# Minibinder variants against a cyclic nucleotide-binding domain-containing protein

The target is a cyclic nucleotide-binding domain-containing protein from Bacteroidota, or possibly one domain of it.

Target sequence: MSESEFHIFYKHIANFSSITEEEFDDILPYFSKITFKKGEYLIKQGEKANQTYWVSKGLVVSNYTDKEGKEHIIQFANEGCWITDQQGFYNQTVAIFDIICLEQTQLISISFEDREKLCAAFSKMEHFFRKKANDSFVKQQRRLLTYMTNDATERFNLLIKEYPDLIQRISKKKLASYLGVSRETLSRLKK

Starting binder sequence: SDEELRKTFAELEAAAKKLVKLFRGKVKQAEADGDAKALEFFKKKRLDAREMLLRIRGAEKRAFQ

A model of the two together, with the target as the first chain:
């Protein structure tokens, strides 16, 4: 991990907490570094999902395969995003989703157990993760509303606002799948 | 044995933590002294120690799942 990568991770935490650089060095032992190749799985559906990941560089996708074998794109995560199978992680059960690297991806990871220990030892990290969870909840509610109102244009606008470089990094097929529209409809939305 | 591996990883982690703290102090001293060569050198050493710490943690998790 380069000096800029450590700086970016520190700033990410510090934006939501008053953590100092000294305190940052004290929390580092709770985390691990891992790199995956393009096409590798962070998490496989049906397997244990005991880690959450922060993307330092790269792009991953969360994919649900239904009983008929049809694939559904659930979530993307690029640089600065956290990603895991939330049910598998928080409930300590098997994963619902496959989480797959679309690019070579560098990650900082923490297990559920280590995150519990970290938060018990450092209240500023408890505050950080609470703030991140609140932000995620708000975003998920906004996205859910666009499905309930059948507003694919608003789903597209929210996605581009949150991930402005995503269009250049994924296929039109995956983007249409995520938005729940045909490729023809996607072409109209991009106008 | 698993016990020996856990003890060895704990010793490696403790050493890496000490190096991070040591080099952080050296960076602060070099800044205060206005010593650009020392500053560059100790920033690189601090980076190396931080990476070592995360790699030790990763290797430990792989060894014990």
């Amino acid at each position: 991990m380069s000096e800029s990568e450590f700086h970016i991770f520190y700033k990410h935490i510090a934006n939501f907490s008053s953590i100092t650089e000294e305190e940052f060095d004290d929390i580092l032992p709770y985390f691990s570094k891992i790199t995956f190749k393009k096409g590798e799985y962070l998490i496989k559906q049906g397997e244990k999902a005991n880690q959450t990941y922060w993307v330092s560089k790269g792009l991953v996708v969360s994919n649900y395969t239904d009983k008929e074998g049809k694939e559904h794109i659930i979530q993307f995560a690029n640089e600065g995003c956290w990603i895991t199978d939330q049910q598998g992680f928080y409930n300590q059960t098997v994963a619902i989703f496959d989480i797959i690297c679309l690019e070579q991806t560098q990650l900082i990871s923490i297990s559920f157990e280590d995150r519990e220990k970290l938060c018990a030892a450092f209240s500023k990290m408890e505050h950080f993760f609470r703030k991140k969870a609140n932000d995620s909840f708000v975003k998920q509610q906004r996205r859910l509303l666009t499905y309930m109102t059948n507003d694919a244009t608003e789903r597209f606008n929210l996605l581009i606002k949150e991930y402005p470089d995503l269009i250049q990094r994924i296929s039109k097929k995956k983007l249409a799948s995520y938005l729940g529209v045909s490729r023809e409809t996607l072409s109209r939305l991009k106008k | 044995s698993d016990e020996e591996l856990r003890k060895t990883f704990a010793e490696l982690e403790a050493a890496a933590k000490k190096l991070v703290k040591l080099f952080r102090g050296k960076v602060k001293q070099a800044e205060a002294d206005g010593d650009a060569k020392a500053l560059e050198f100790f920033k690189k050493k601090r980076l190396d120690a931080r990476e070592m710490l995360l790699r030790i943690r990763g290797a430990e998790k792989r060894a014990f799942q």

Every structure and binding outcome here comes from prediction, not measurement.

## Helix 1 beside target D25 and P29

Q: Is K17H, in the binder's first helix, favourable or unfavourable for predicted binding?

A: Strongly favourable. Binder K17 rests against target P29. Histidine keeps that contact and adds a hydrogen bond to the backbone of target D25, while binder R24 gains one to the backbone of target E22. A compact ring that can both pack and hydrogen bond probably suits this spot better than a flexible lysine. This variant becomes the working design.

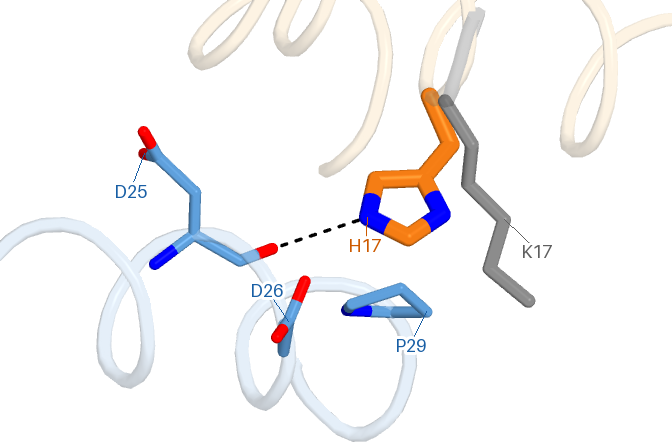
K17H beside target D25, D26 and P29, with the old side chain gray, the new one orange and target residues blue. Here and below, any dashes link polar atoms that lie close in one sampled model; the text follows the consensus of the predictions, so the two can differ.

## Helix 2 across target F6, L28 and P29

Q: What consequence does R50K, in helix 2, have for binding?

A: Predicted binding becomes weaker. Binder R50 lies against target F6, F24 and L28 and forms a salt bridge with target D25. Lysine retains all of these except F24, suggesting that the same charge on a shorter side chain fills the site less well. R50 stays.

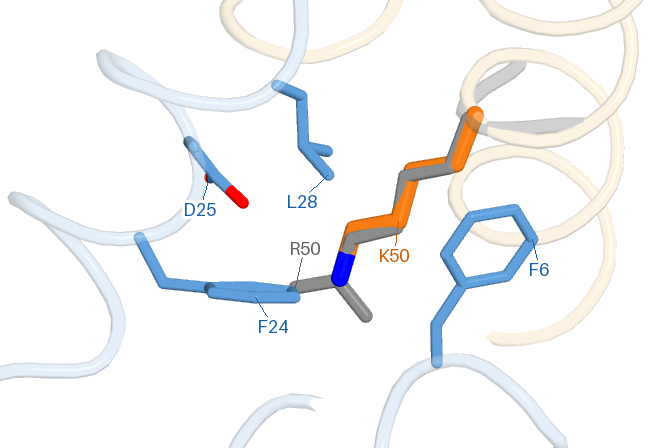
R50K with target F6, F24, D25 and L28.

Q: How does binding shift, if at all, with R46N, a turn earlier in the helix?

A: It doesn't shift appreciably in the prediction. Binder R46 only grazes target E21 and D25. Asparagine makes a hydrogen bond to D25, and binder K21 and R24 gain salt bridges, but R24 loses its bond to the target's E22 backbone. These differences bring no clear benefit, and the change is not kept.

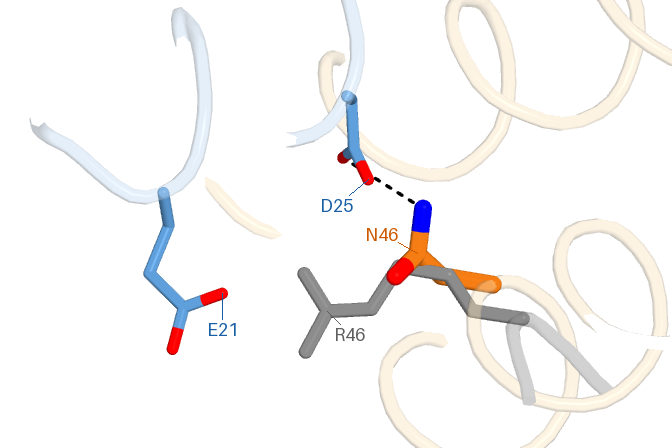
R46N near target E21 and D25.

Q: Does R50E hurt or help binding?

A: It hurts predicted binding severely. The variant cannot be placed reliably on the target, so its contacts are unknown. Glutamate puts a negative charge where arginine pairs with target D25, making repulsion a likely cause. The working design keeps R50.

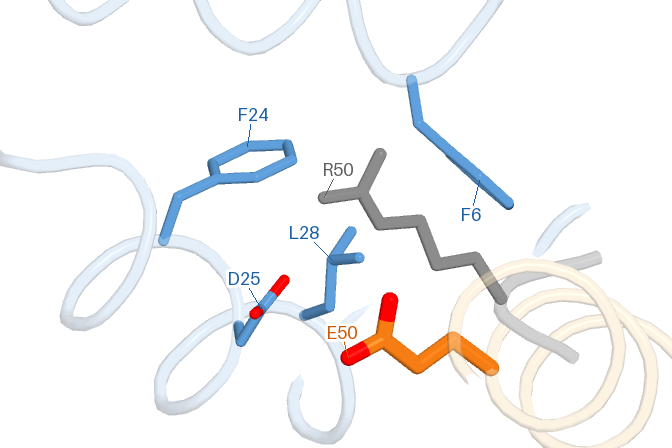
R50E with target F6, F24, D25 and L28.

Q: What is the predicted binding consequence of R57Y, later in helix 2?

A: Decline, and a large one. Binder R57 hydrogen bonds to the backbone of target P29, Y30 and F31, packs against P29, Y30 and S32, and pairs with target D114. The tyrosine variant has no dependable bound structure, plausibly because a neutral ring cannot replace arginine's charge and spread of hydrogen bond donors. R57 stays.

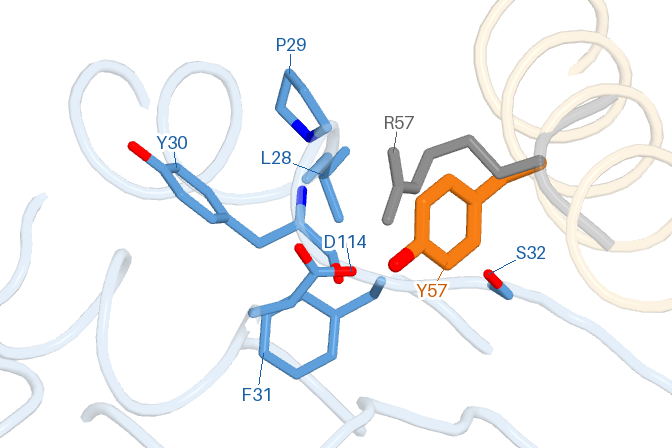
The R57Y variant laid onto the earlier design's pose, with target P29, Y30, F31, S32 and D114.

Q: Is E51D+L54V+R57M, all in helix 2, favourable or unfavourable for predicted binding?

A: Strongly unfavourable. In the working design, E51 touches target F6 and pairs with target K33, L54 nestles among target F6, L28, F31, S32, K33 and I108, and R57 holds its polar network. The variant shortens the first two side chains and removes the third's charge. No trustworthy pose emerges, and the loss cannot be assigned to any one change. None is kept.

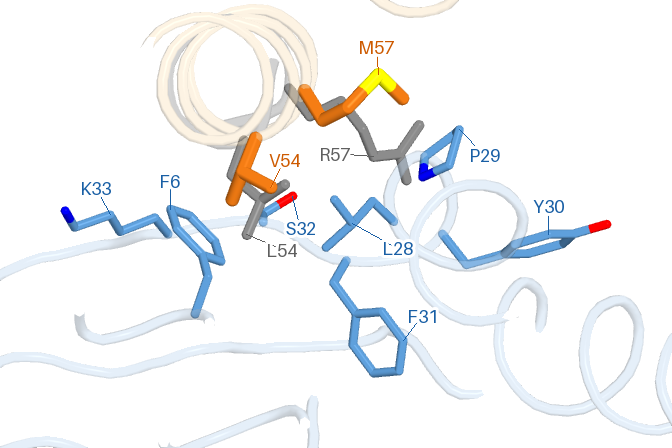
L54V and R57M with target F6, L28 and the stretch from P29 to K33.

Q: What does L53V, in the same helix, do to binding?

A: Binding is predicted to weaken. Both leucine and valine touch target L28 and P29, but with valine, binder R57 loses its packing against target P29 and Y30 and its hydrogen bond to the Y30 backbone. The shorter, beta-branched side chain may alter how the helix sits. L53 is retained.

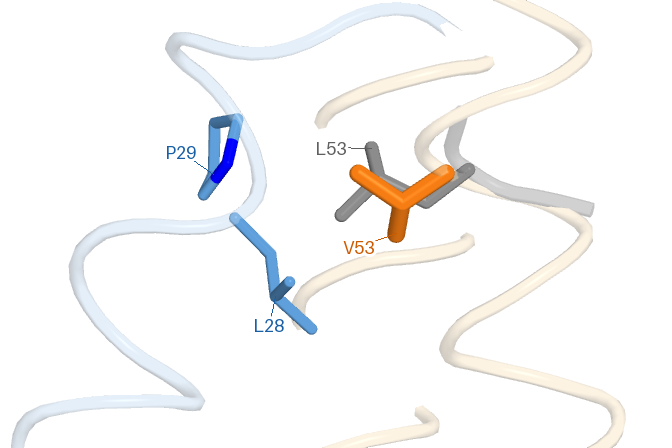
L53V against target L28 and P29.

## The polar rim near target E22 and S4

Q: Does binding shift with R24Y, in helix 1, and if so, which way?

A: Predicted binding shifts downward. Binder R24 forms a salt bridge with target D25 and both touches target E22 and bonds to its backbone. Tyrosine keeps only the packing, and binder K28 also loses its salt bridge to E22. New salt bridges elsewhere do not appear to compensate, suggesting that this acidic patch prefers a positive partner at position 24. The change is dropped.

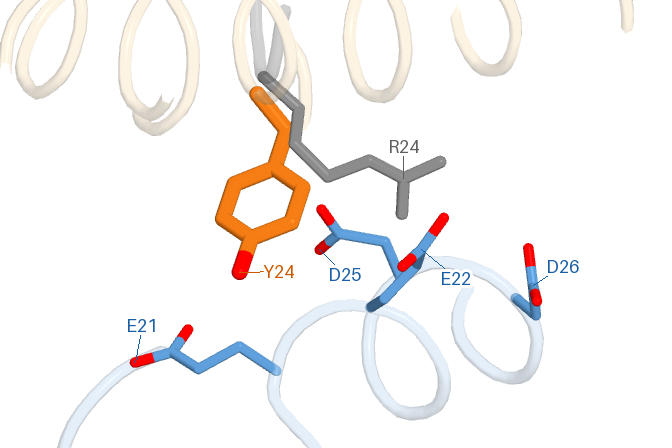
R24Y beside target E21, E22, D25 and D26.

Q: Does L47D, in helix 2, help or hurt binding?

A: It helps predicted binding greatly. Binder L47 leans on target S4 and F6. Aspartate still touches F6 and now hydrogen bonds to S4, while binder R55 gains a hydrogen bond to target T35. A short hydrogen bond acceptor seems a better match for this loop serine than a hydrophobic side chain. L47D joins K17H in the working design.

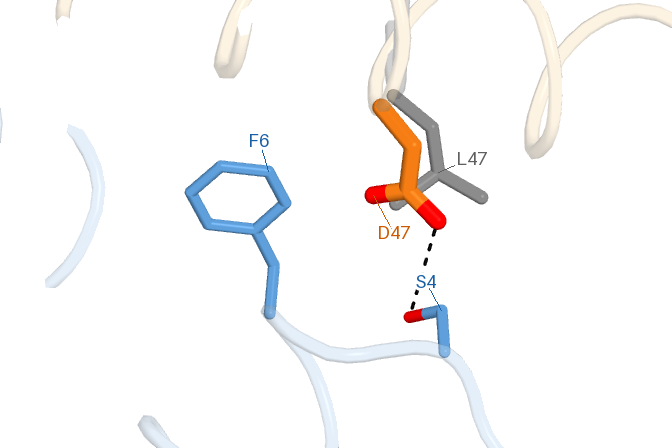
L47D with target S4 and F6.

## Along the length of helix 2

Q: Which word describes the predicted binding consequence of R57P?

A: Decline, by a wide margin. Proline touches only target P29, giving up arginine's backbone hydrogen bonds and its salt bridge to target D114. Binder H17 also loses its hold on target D25 and P29. Proline may distort the helix, but the similar result with tyrosine points to the missing arginine network as a shared cause. R57 stays.

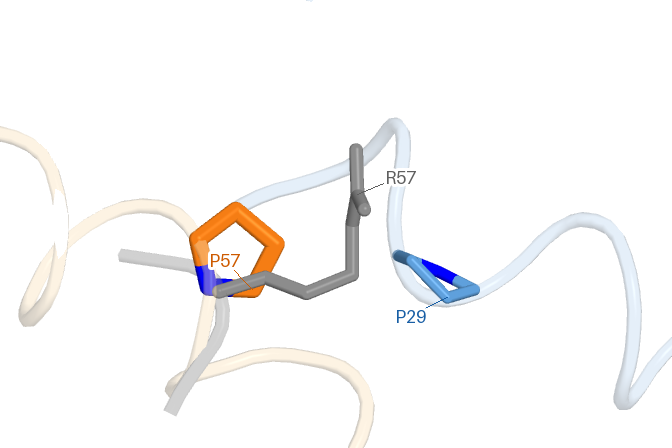
R57P beside target P29, with the old binder laid onto the new pose.

Q: Is E51D alone favourable or unfavourable for predicted binding?

A: Neither; it looks neutral. Aspartate preserves the contact with target F6 and the salt bridge with target K33, and still sits near the like charge of target E5. Losing the packing against K33 and the bond from binder R55 to target T35 seems to cost little. This hints that the earlier triple variant suffers mainly from its other changes. E51 stays.

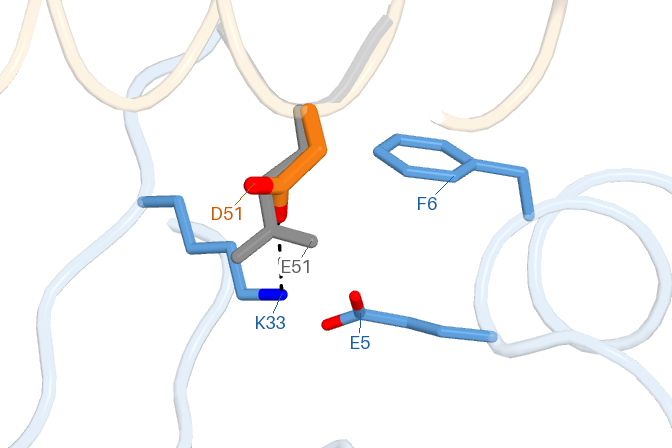
E51D with target E5, F6 and K33.

Q: What consequence does E40Q, early in helix 2, have for binding?

A: Essentially none; predicted binding is about the same. Binder E40 just brushes target M1, and glutamine makes no lasting contact. The position probably lies too far out for its charge to matter. The working design is unchanged.

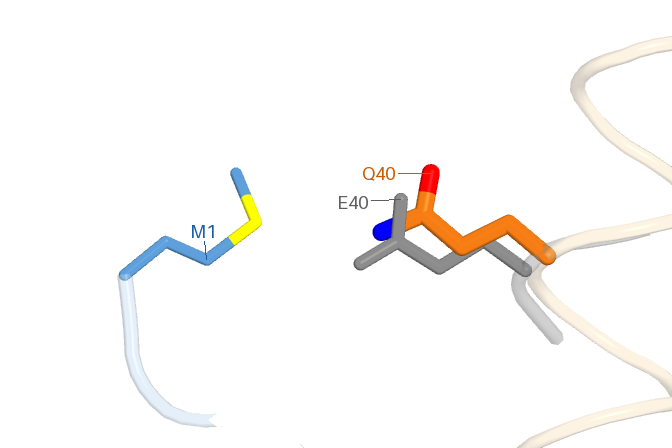
E40Q near target M1.

Q: How, if at all, does binding shift with L54S?

A: It shifts sharply downward in the prediction. Binder L54 fills the site lined by target F6, L28, F31 and I108, and its backbone hydrogen bonds to that of target K33. Serine keeps only the F6 contact, while binder H17 loses its packing against target P29 and binder D47 against target F6. Serine is probably too small and polar to anchor the helix here. L54 stays.

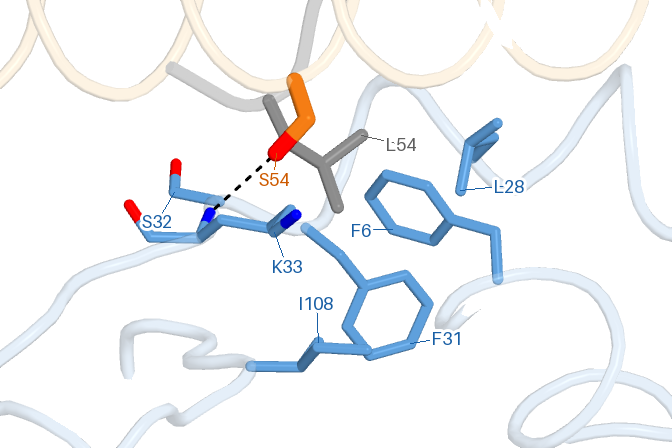
L54S among target F6, L28, F31, S32, K33 and I108.

Q: Does R46M+R50I+K61F, spread along helix 2, hurt or help binding?

A: It helps predicted binding. Binder position 46 goes from marginal contact to none that persists. Binder I50 keeps the packing against target F6 and L28 but gives up target F24 and the D25 salt bridge. Binder F61 trades lysine's salt bridge with target D114 for packing against target I34 and Q51, and binder R24 gains a salt bridge to target E21.

No single change can take the credit. Since isoleucine is accepted here without touching F24, that lost contact cannot fully explain R50K either. All three changes enter the working design.

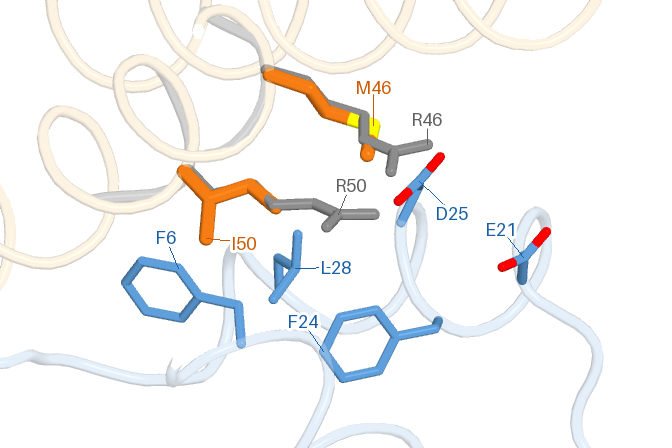
R50I and R46M with target F6, E21, F24, D25 and L28.

Q: What is the predicted binding consequence of F61A, near the end of helix 2?

A: None. Alanine loses the ring's contacts with target I34 and Q51, yet the variant fares about the same. That packing is therefore unlikely to explain the preceding gain, which could come from binder position 46, position 50 or the removal of K61. F61 stays.

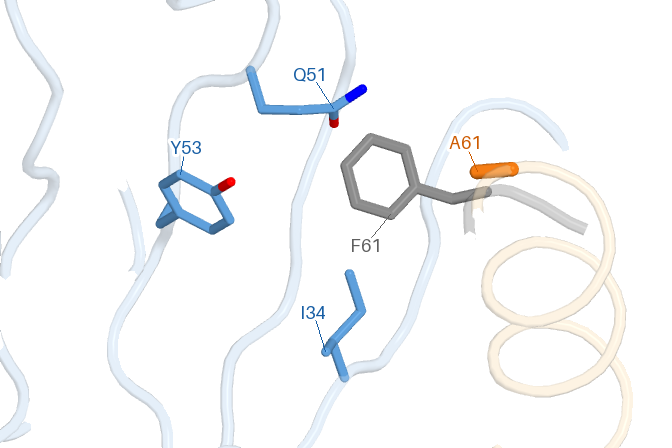
F61A near target I34, Q51 and Y53.

## The whole interface

The best design carries K17H+R46M+L47D+R50I+K61F and is predicted to bind far better than the starting binder.

Final sequence: SDEELRKTFAELEAAAHKLVKLFRGKVKQAEADGDAKALEFFKKKMDDAIEMLLRIRGAEFRAFQ

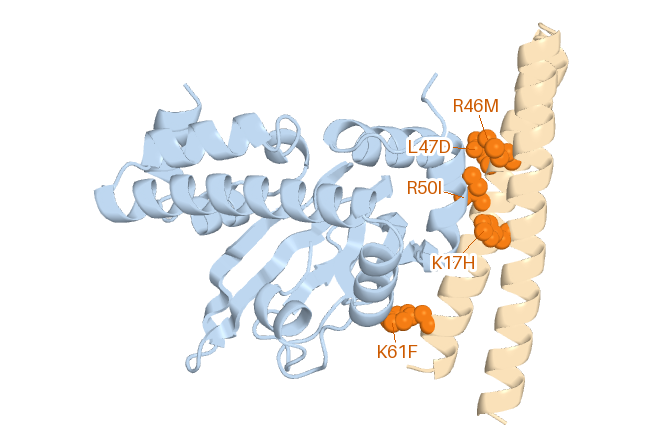
The final complex, with the target pale blue, the binder pale orange and side chains that differ from the start as orange spheres.

The predictions favour a hydrophobic centre on helix 2 that covers target F6, L28 and P29, with leucine at binder positions 53 and 54. At position 50, arginine fares better than lysine or glutamate, and isoleucine works in the company of M46 and F61. Beside this centre, position 57 favours arginine, which reaches both the target backbone and target D114.

Around the rim, the predictions favour histidine at 17 against target D25 and P29, arginine at 24 facing the target's acidic helix, and aspartate at 47 bonding to target S4. Position 51 accepts either acidic residue opposite target K33, and positions 40, 46 and 61 tolerate the changes tried.

The predictions argue against a negative charge at 50, shrinking the leucines at 53 or 54, and replacing the arginines at 24 or 57 with uncharged side chains.